# Design review: a minibinder against a bacterial DUF3291 protein

The target is a bacterial DUF3291 domain-containing protein, possibly just one domain of it. Its site combines a helical face rich in aromatic and aliphatic side chains with neighbouring strands and a glycine-containing loop.

Target sequence: MVVTITSLKLRHLWGYFPLTYLALWVTLQVYKQKGFIKFKNTGFGYDHYTLTAWESEADMKSFSRTGAHVDAMKHAKKLAQEVRILTYKSNALPSWKEVKKLLAEKADRVVTF

The starting binder has 84 residues, with three helices between an acidic N-terminal loop and a C-terminal tail.

Starting sequence: EEEDDDDEDEEEFQKFLSSGSAAAIFFQRWMDALTSLAKKILDKEEKASSSSSEEARKKRRKLIRKVARSAERGNFGFPAAPAQ

Co-folded model of the target and the binder:
């Protein structure tokens, strides 16, 4: 099982509304993707977190390259000041406390805008 | 669906929604609009499939609830595409 965890820090709190609109389309797509196992999200205020689980890394990469996800990422660059990403293999899902710690200490990608 | 007990952000979000403030009411209306849009999209897809089985209808209702829950939190971050 491949786990991908992501954090997104909003530039402005009003970015919540376009963020959720874009996320709706991405969520509709993720539930249709081959190899999808799990999706969870949380966050309040500026910091938003997402967890996805996939049968293989190839399935996760295929989702990342869908038109809906690519389009959302283009708009998210205007909405976010920072994104952190960590992808790893595991048979267990992390808690939200673990997600926040892993992204702070071991993110394999940090993007600022 | 039950949320994890160590999700402090979910606790704060639920406190905000329960406050009865004008902002909380506006957030609820926005979340209702997102739910309505998801339902409309999934209804259109069901008509195109010509499926009328009880199993298919049950799966669709579960999907609507999952999408609505994600929209109600408004906390969906995007998985980033690999840069390399």
């Amino acid at each position: 099982m491949v786990v991908t965890i992501t954090s997104l820090k909003l530039r402005h709190l009003w970015g919540y509304f376009p963020l959720t609109y874009l996320a709706l389309w991405v969520t509709l797509q993720v539930y249709k993707q081959k190899g999808f196992i799990k999706f969870k999200n949380t966050g309040f205020g500026y910091d938003h977190y997402t967890l996805t689980a996939w049968e293989s890394e190839a399935d996760m990469k295929s989702f990342s390259r869908t038109g809906a996800h690519v389009d959302a990422m283009k708009h998210a660059k205007k909405l976010a000041q920072e994104v952190r990403i960590l992808t790893y293999k595991s048979n267990a899902l992390p808690s939200w406390k673990e997600v926040k710690k892993l992204l702070a200490e071991k993110a394999d990608r940090v993007v600022t805008f | 669906e039950e949320e994890d007990d160590d999700d402090e952000d979910e606790e704060e979000f639920q406190k905000f929604l329960s406050s009865g403030s004008a902002a909380a009411i506006f957030f609820q209306r926005w979340m209702d609009a997102l739910t309505s849009l998801a339902k409309k999209i999934l209804d259109k897809e069901e008509k195109a499939s010509s499926s009328s089985s009880e199993e298919a209808r049950k799966k669709r209702r579960k999907l609507i609830r999952k999408v609505a829950r994600s929209a109600e939190r408004g906390n969906f971050g995007f998985p980033a595409a690999p840069a390399q």

Every structure and binding effect described here is computed, not measured. Each step alters the baseline, the best design so far, and substitutions always refer to the binder.

## The tail and the helical face

Step 1 makes F78V in the tail, and predicted binding is essentially unchanged. The phenylalanine lies against a hydrophobic patch that includes target L8, L19, A23 and M73, whereas valine reaches only target T6. The large ring therefore seems to bring little net benefit. The baseline keeps F78.

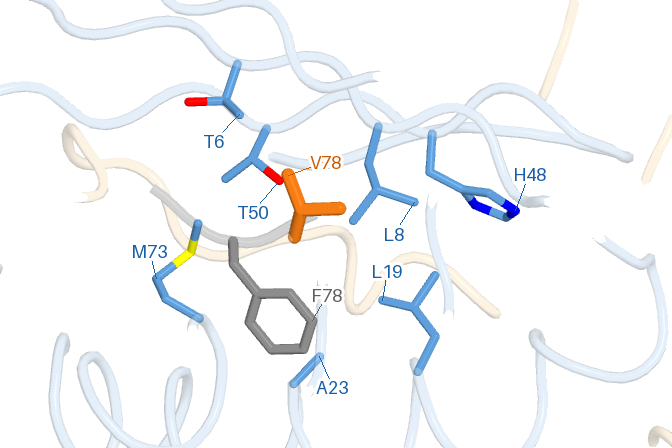
F78V, with the old side chain gray, the new one orange and target residues, including T6, L19, A23 and M73, blue. Dashes in these pictures mark polar contacts in a single prediction; a bond that most other predictions lack is treated as absent in the text.

Step 2 combines I41S in helix 2 with A71L in helix 3 and is predicted to improve binding. Serine retains isoleucine's contact with target W25 but gives up target L28. Position 71 has no consistent target contact in either form. These contacts do not explain the gain, and neither substitution can be credited alone. Both enter the baseline.

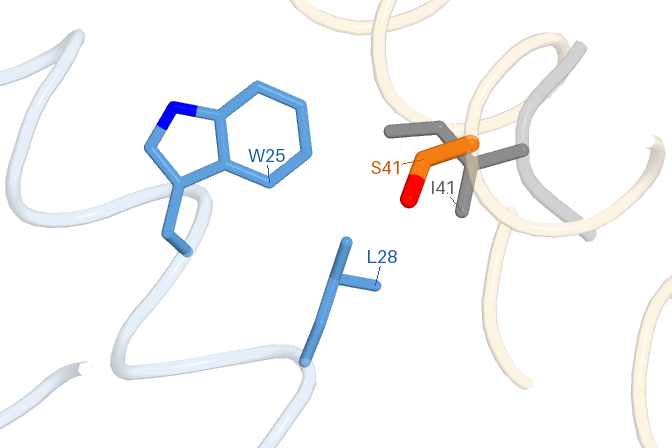
I41S beside target W25 and L28.

In step 3, L37K in helix 2 and L63D in helix 3 lower predicted affinity. Lysine holds on to target W25 but loses Y21, while aspartate holds target Y31 but loses L28. Charged groups probably suit this hydrophobic face less well than leucines do, and the pair is dropped.

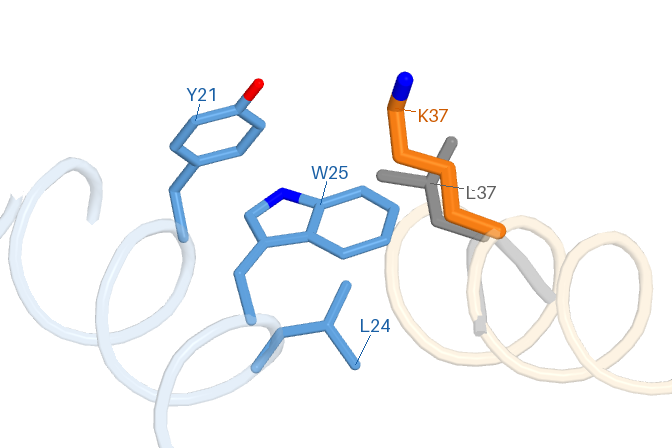
L37K with target Y21, L24 and W25.

## Helix 1 and helix 3

Step 4, E10R in helix 1, scores about level with the baseline and is not adopted. Either side chain only grazes target T42, which may be why reversing the charge matters so little.

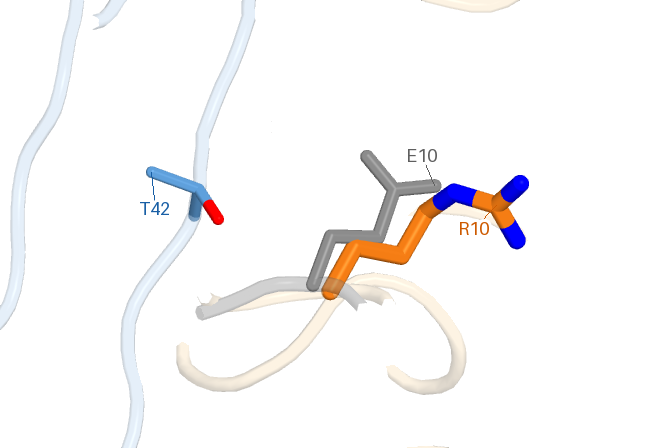
E10R near target T42.

Step 5 introduces L63G in helix 3 and A83G in the tail, and predicted binding is reduced. Leucine rests on target L28 and Y31, while glycine scarcely reaches the former. Position 83 stays at the fringe, near target R109. Lost leucine packing or a more flexible helix is a plausible cause, though neither substitution is tested alone. Neither is kept.

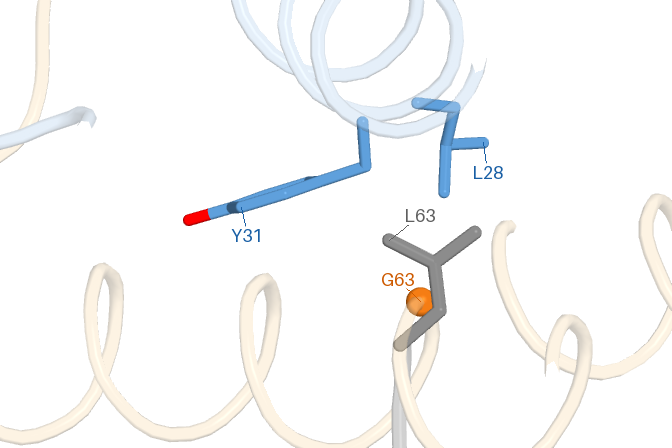
L63G opposite target L28 and Y31.

## The tail and its neighbouring helices

Step 6 pairs L34A in helix 2 with N75L in the tail, and it scores far below the baseline. Binder L34 spans target T20, Y21 and L24, a surface alanine hardly reaches. Binder N75 hydrogen-bonds to target H48 and the backbone of G43, G45 and D47. Leucine trades these bonds for packing on target L19 and H48 and a backbone bond to N41. Either loss could be costly, and both substitutions are discarded.

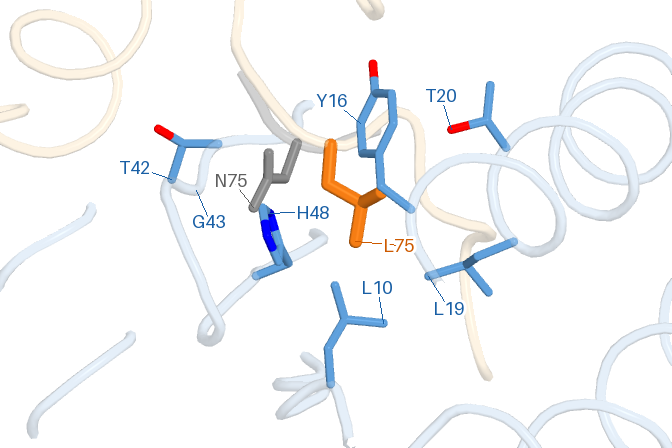
N75L among target L19, G43 and H48.

Step 7, S70L in helix 3 with F76Y in the tail, is predicted to impair binding. Leucine exchanges serine's hydrogen bonds to target N41 for contact with target Y31 and F39. Tyrosine gains a backbone bond to target H48, but of phenylalanine's partners, target T20, A23, L24, T27 and F39, it retains only T20. Each swap may mismatch the polarity of its surroundings. The baseline stands.

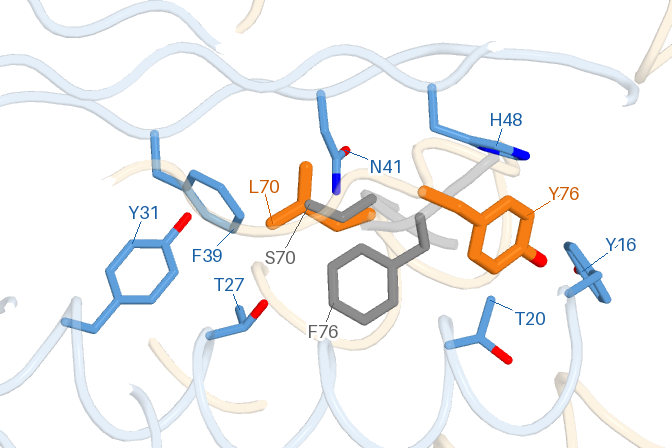
F76Y and S70L with target T20, Y31, F39, N41 and H48.

With F78P in the tail at step 8, predicted affinity is much higher. Proline keeps contact with target L19, A23, V26 and M73 while releasing L22, A72 and A76. Nearby, binder G74 gains a backbone bond to target N41, and binder P79 moves from target T52 and F63 to T27. Since valine made no difference on the earlier baseline, smaller size alone is an unlikely explanation; proline's ring may hold the tail in a shape that fits. F78P joins the baseline.

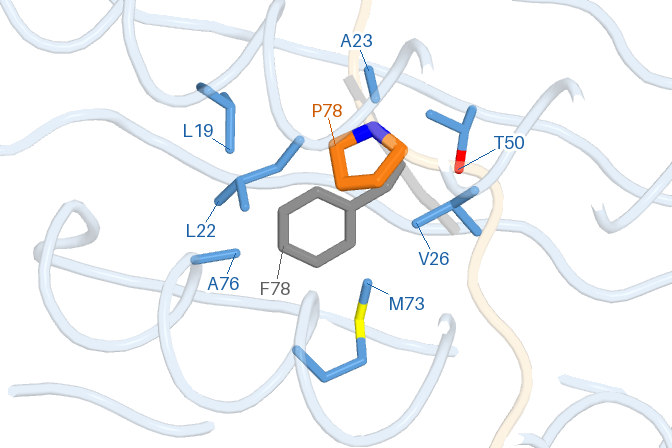
F78P against target L19, A23, V26 and M73.

Step 9 makes N75S and A83Q, both in the tail, and scores below the new baseline. Serine still bonds to target G43 and H48 but lacks asparagine's bonds to target N41, G45 and D47. Position 83, previously peripheral, gains a bond to the backbone of target S64. Serine may be too short to span the target loop. The pair is not retained.

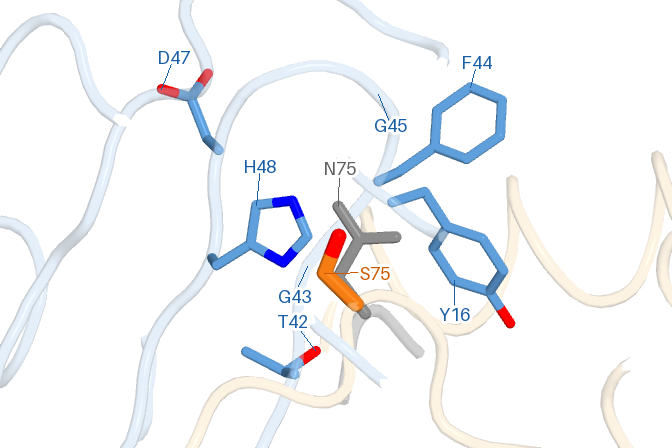
N75S beside target G43, G45, D47 and H48.

## Aromatic patches and the target loop

Predicted binding is sharply reduced in step 10, by E3D in the N-terminal loop with F13M in helix 1. Position 3 goes from no stable contact to brushing target K38 and K40. Methionine meets target F44 as phenylalanine does, but binder N75 loses its hold on target F44 and its bonds to G43 and G45. An aromatic ring at 13 may help organise this region, although its role is not isolated. Both are set aside.

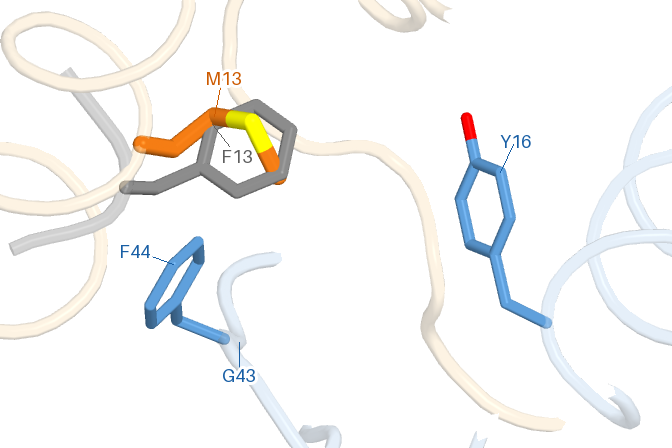
F13M with target Y16, G43 and F44.

Step 11 makes only L34I, in helix 2, and predicted affinity is far lower. Isoleucine keeps target Y21 and L24 but misses T20. Further along the helix, binder L37 loses target W25 and binder A38 loses target L28. Branching next to the backbone probably disturbs how the helix sits, so leucine stays.

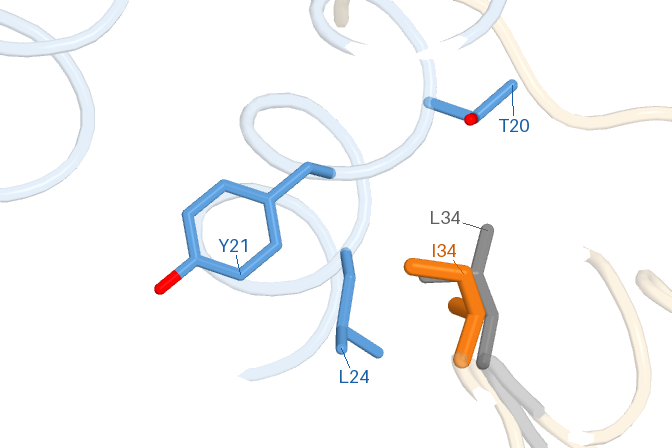
L34I facing target T20, Y21 and L24.

Step 12 combines N75S with A80L in the tail and is predicted to impair binding. Serine again lacks the bonds to target G45 and D47. Position 80 still touches target M73, but its backbone bond moves from target T52 to T6. The recurring loss at the loop suggests that asparagine matters, though A80L may contribute. Neither is carried forward.

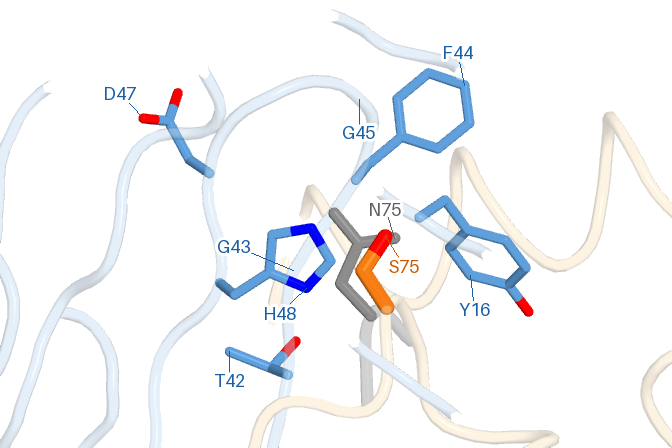
N75S near target Y16, G43, G45, D47 and H48.

## The target's hydrophobic helix

Step 13, S18A in helix 1 with L63T in helix 3, scores far below the baseline and is rejected. Position 18 makes no lasting target contact before or after. Threonine keeps target Y31 but loses L28, and binder S70 loses its bonds to target N41. As with aspartate and glycine, the replacement seems to lack leucine's hydrophobic reach, although an effect of S18A cannot be excluded.

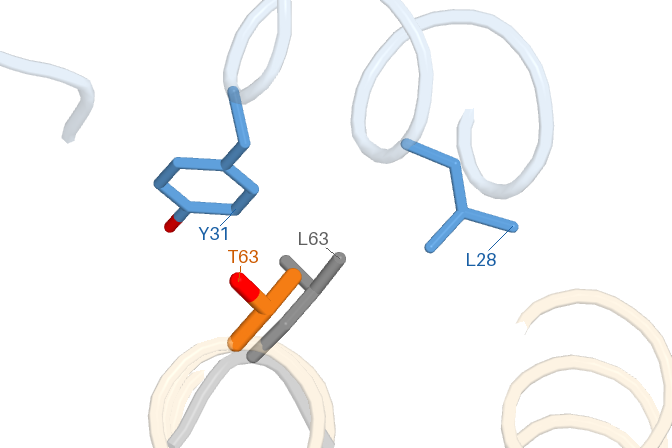
L63T beside target L28 and Y31.

In step 14, L37P in helix 2 and L63H in helix 3 greatly reduce predicted binding. The leucines cover target Y21, W25, L28 and Y31, but the variant cannot be placed reliably, so its contacts are unknown. Proline may disrupt helix 2 because it cannot donate a backbone hydrogen bond. Both leucines remain.

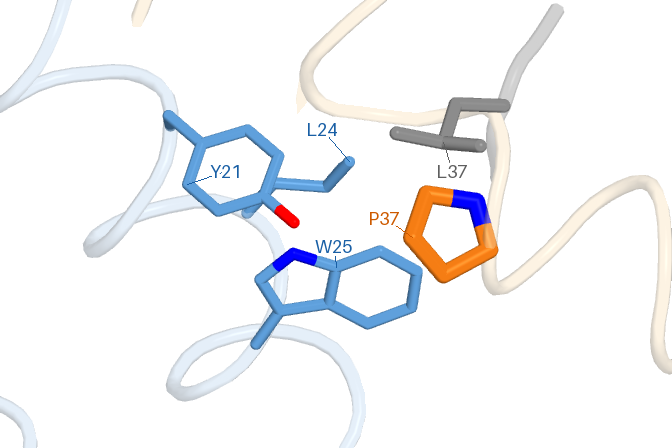
L37P, overlaid on the baseline's pose, with target Y21, L24 and W25.

## The tip of the tail and the helix 1 patch

Step 15 introduces A80G in the tail and is predicted to impair binding severely. Alanine's contact with target M73 disappears, and the backbone bond switches from target T52 to T6. The binder shifts position, and its N75 loses target G43. Added flexibility and the missing methyl group plausibly loosen the tail. Alanine is retained.

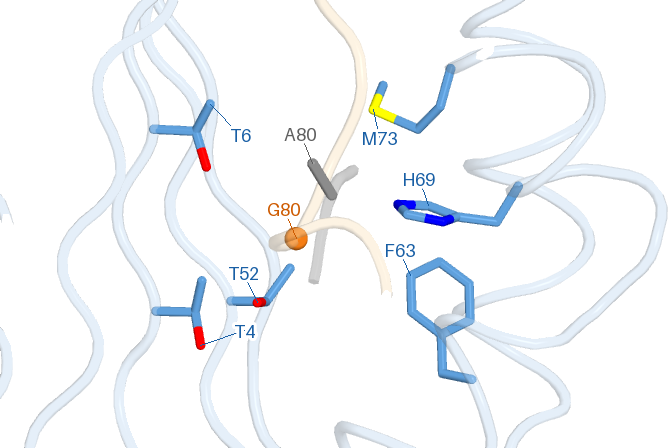
A80G among target T6, T52 and M73.

Step 16 tests the tail substitution A83Q alone, and predicted binding is about the same, so the baseline stays. Alanine skims target K61, S64 and R65, and glutamine is similarly loose near target K77 and R109. This points to N75S as the likely source of the decline in step 9.

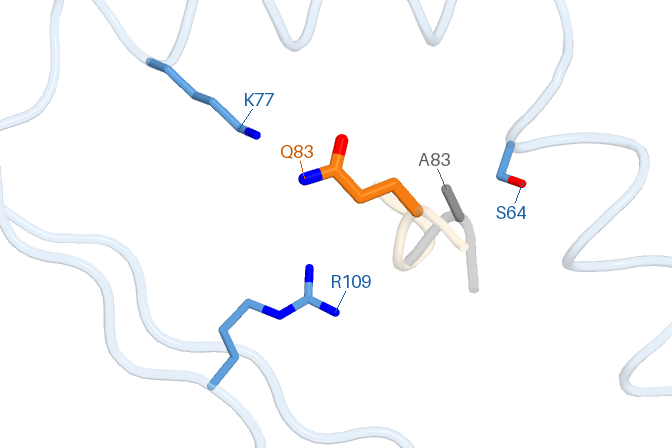
A83Q with target S64, K77 and R109.

Step 17 makes E12D and F16W in helix 1, and predicted affinity is much lower. Both positions still touch target F44, so the local contacts do not explain the result. Elsewhere, binder L37 loses target Y21 and binder S70 loses its bonds to target N41, suggesting a wider change in fit. Neither substitution is kept.

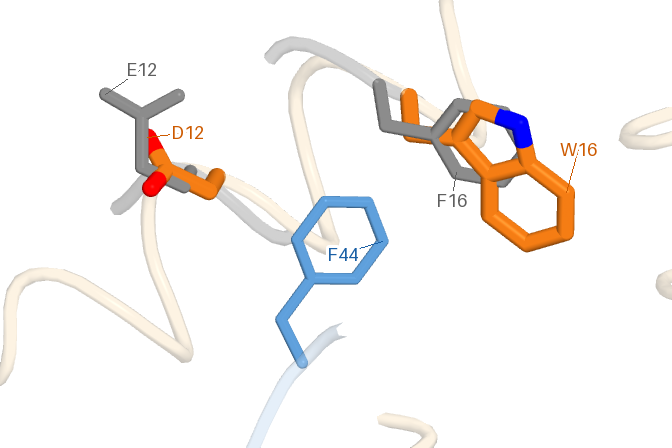
E12D and F16W around target F44.

## The whole interface

The best design is the one from step 8, carrying I41S, A71L and F78P. It scores far above the start, and its interface is predicted with confidence.

Final sequence: EEEDDDDEDEEEFQKFLSSGSAAAIFFQRWMDALTSLAKKSLDKEEKASSSSSEEARKKRRKLIRKVARSLERGNFGPPAAPAQ

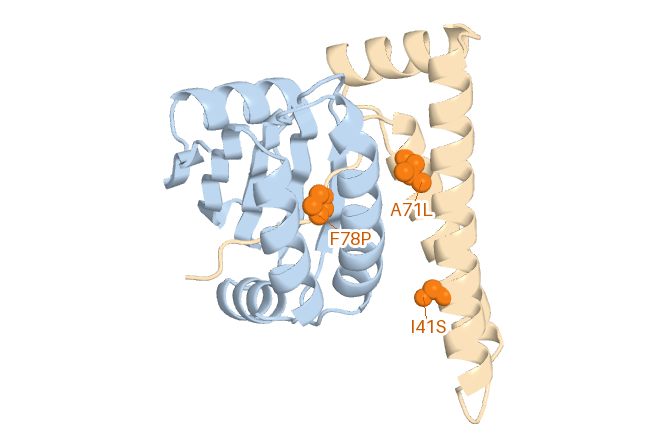
The final complex, with the target pale blue, the binder pale orange and the side chains changed by I41S, A71L and F78P as orange spheres.

On the target's helical face, from T20 to Y31, the predictions favor leucines at binder positions 34, 37 and 63. The evidence is most direct at 34, where even isoleucine is costly. Variants with charged, smaller or helix-breaking residues at these positions all score lower, though each carries another substitution.

In the tail, the predictions favor a restrained backbone, with proline at 78 and alanine rather than glycine at 80. They also favor asparagine at 75, bonding to the target from G43 to H48. Paired substitutions give more tentative support for serine at 70 beside target N41, phenylalanine at 76, and binder E12, F13 and F16 around target F44.

Binder positions 10 and 83 tolerate the single substitutions tried. At the closely packed positions, the predictions argue against treating even a conservative swap as harmless.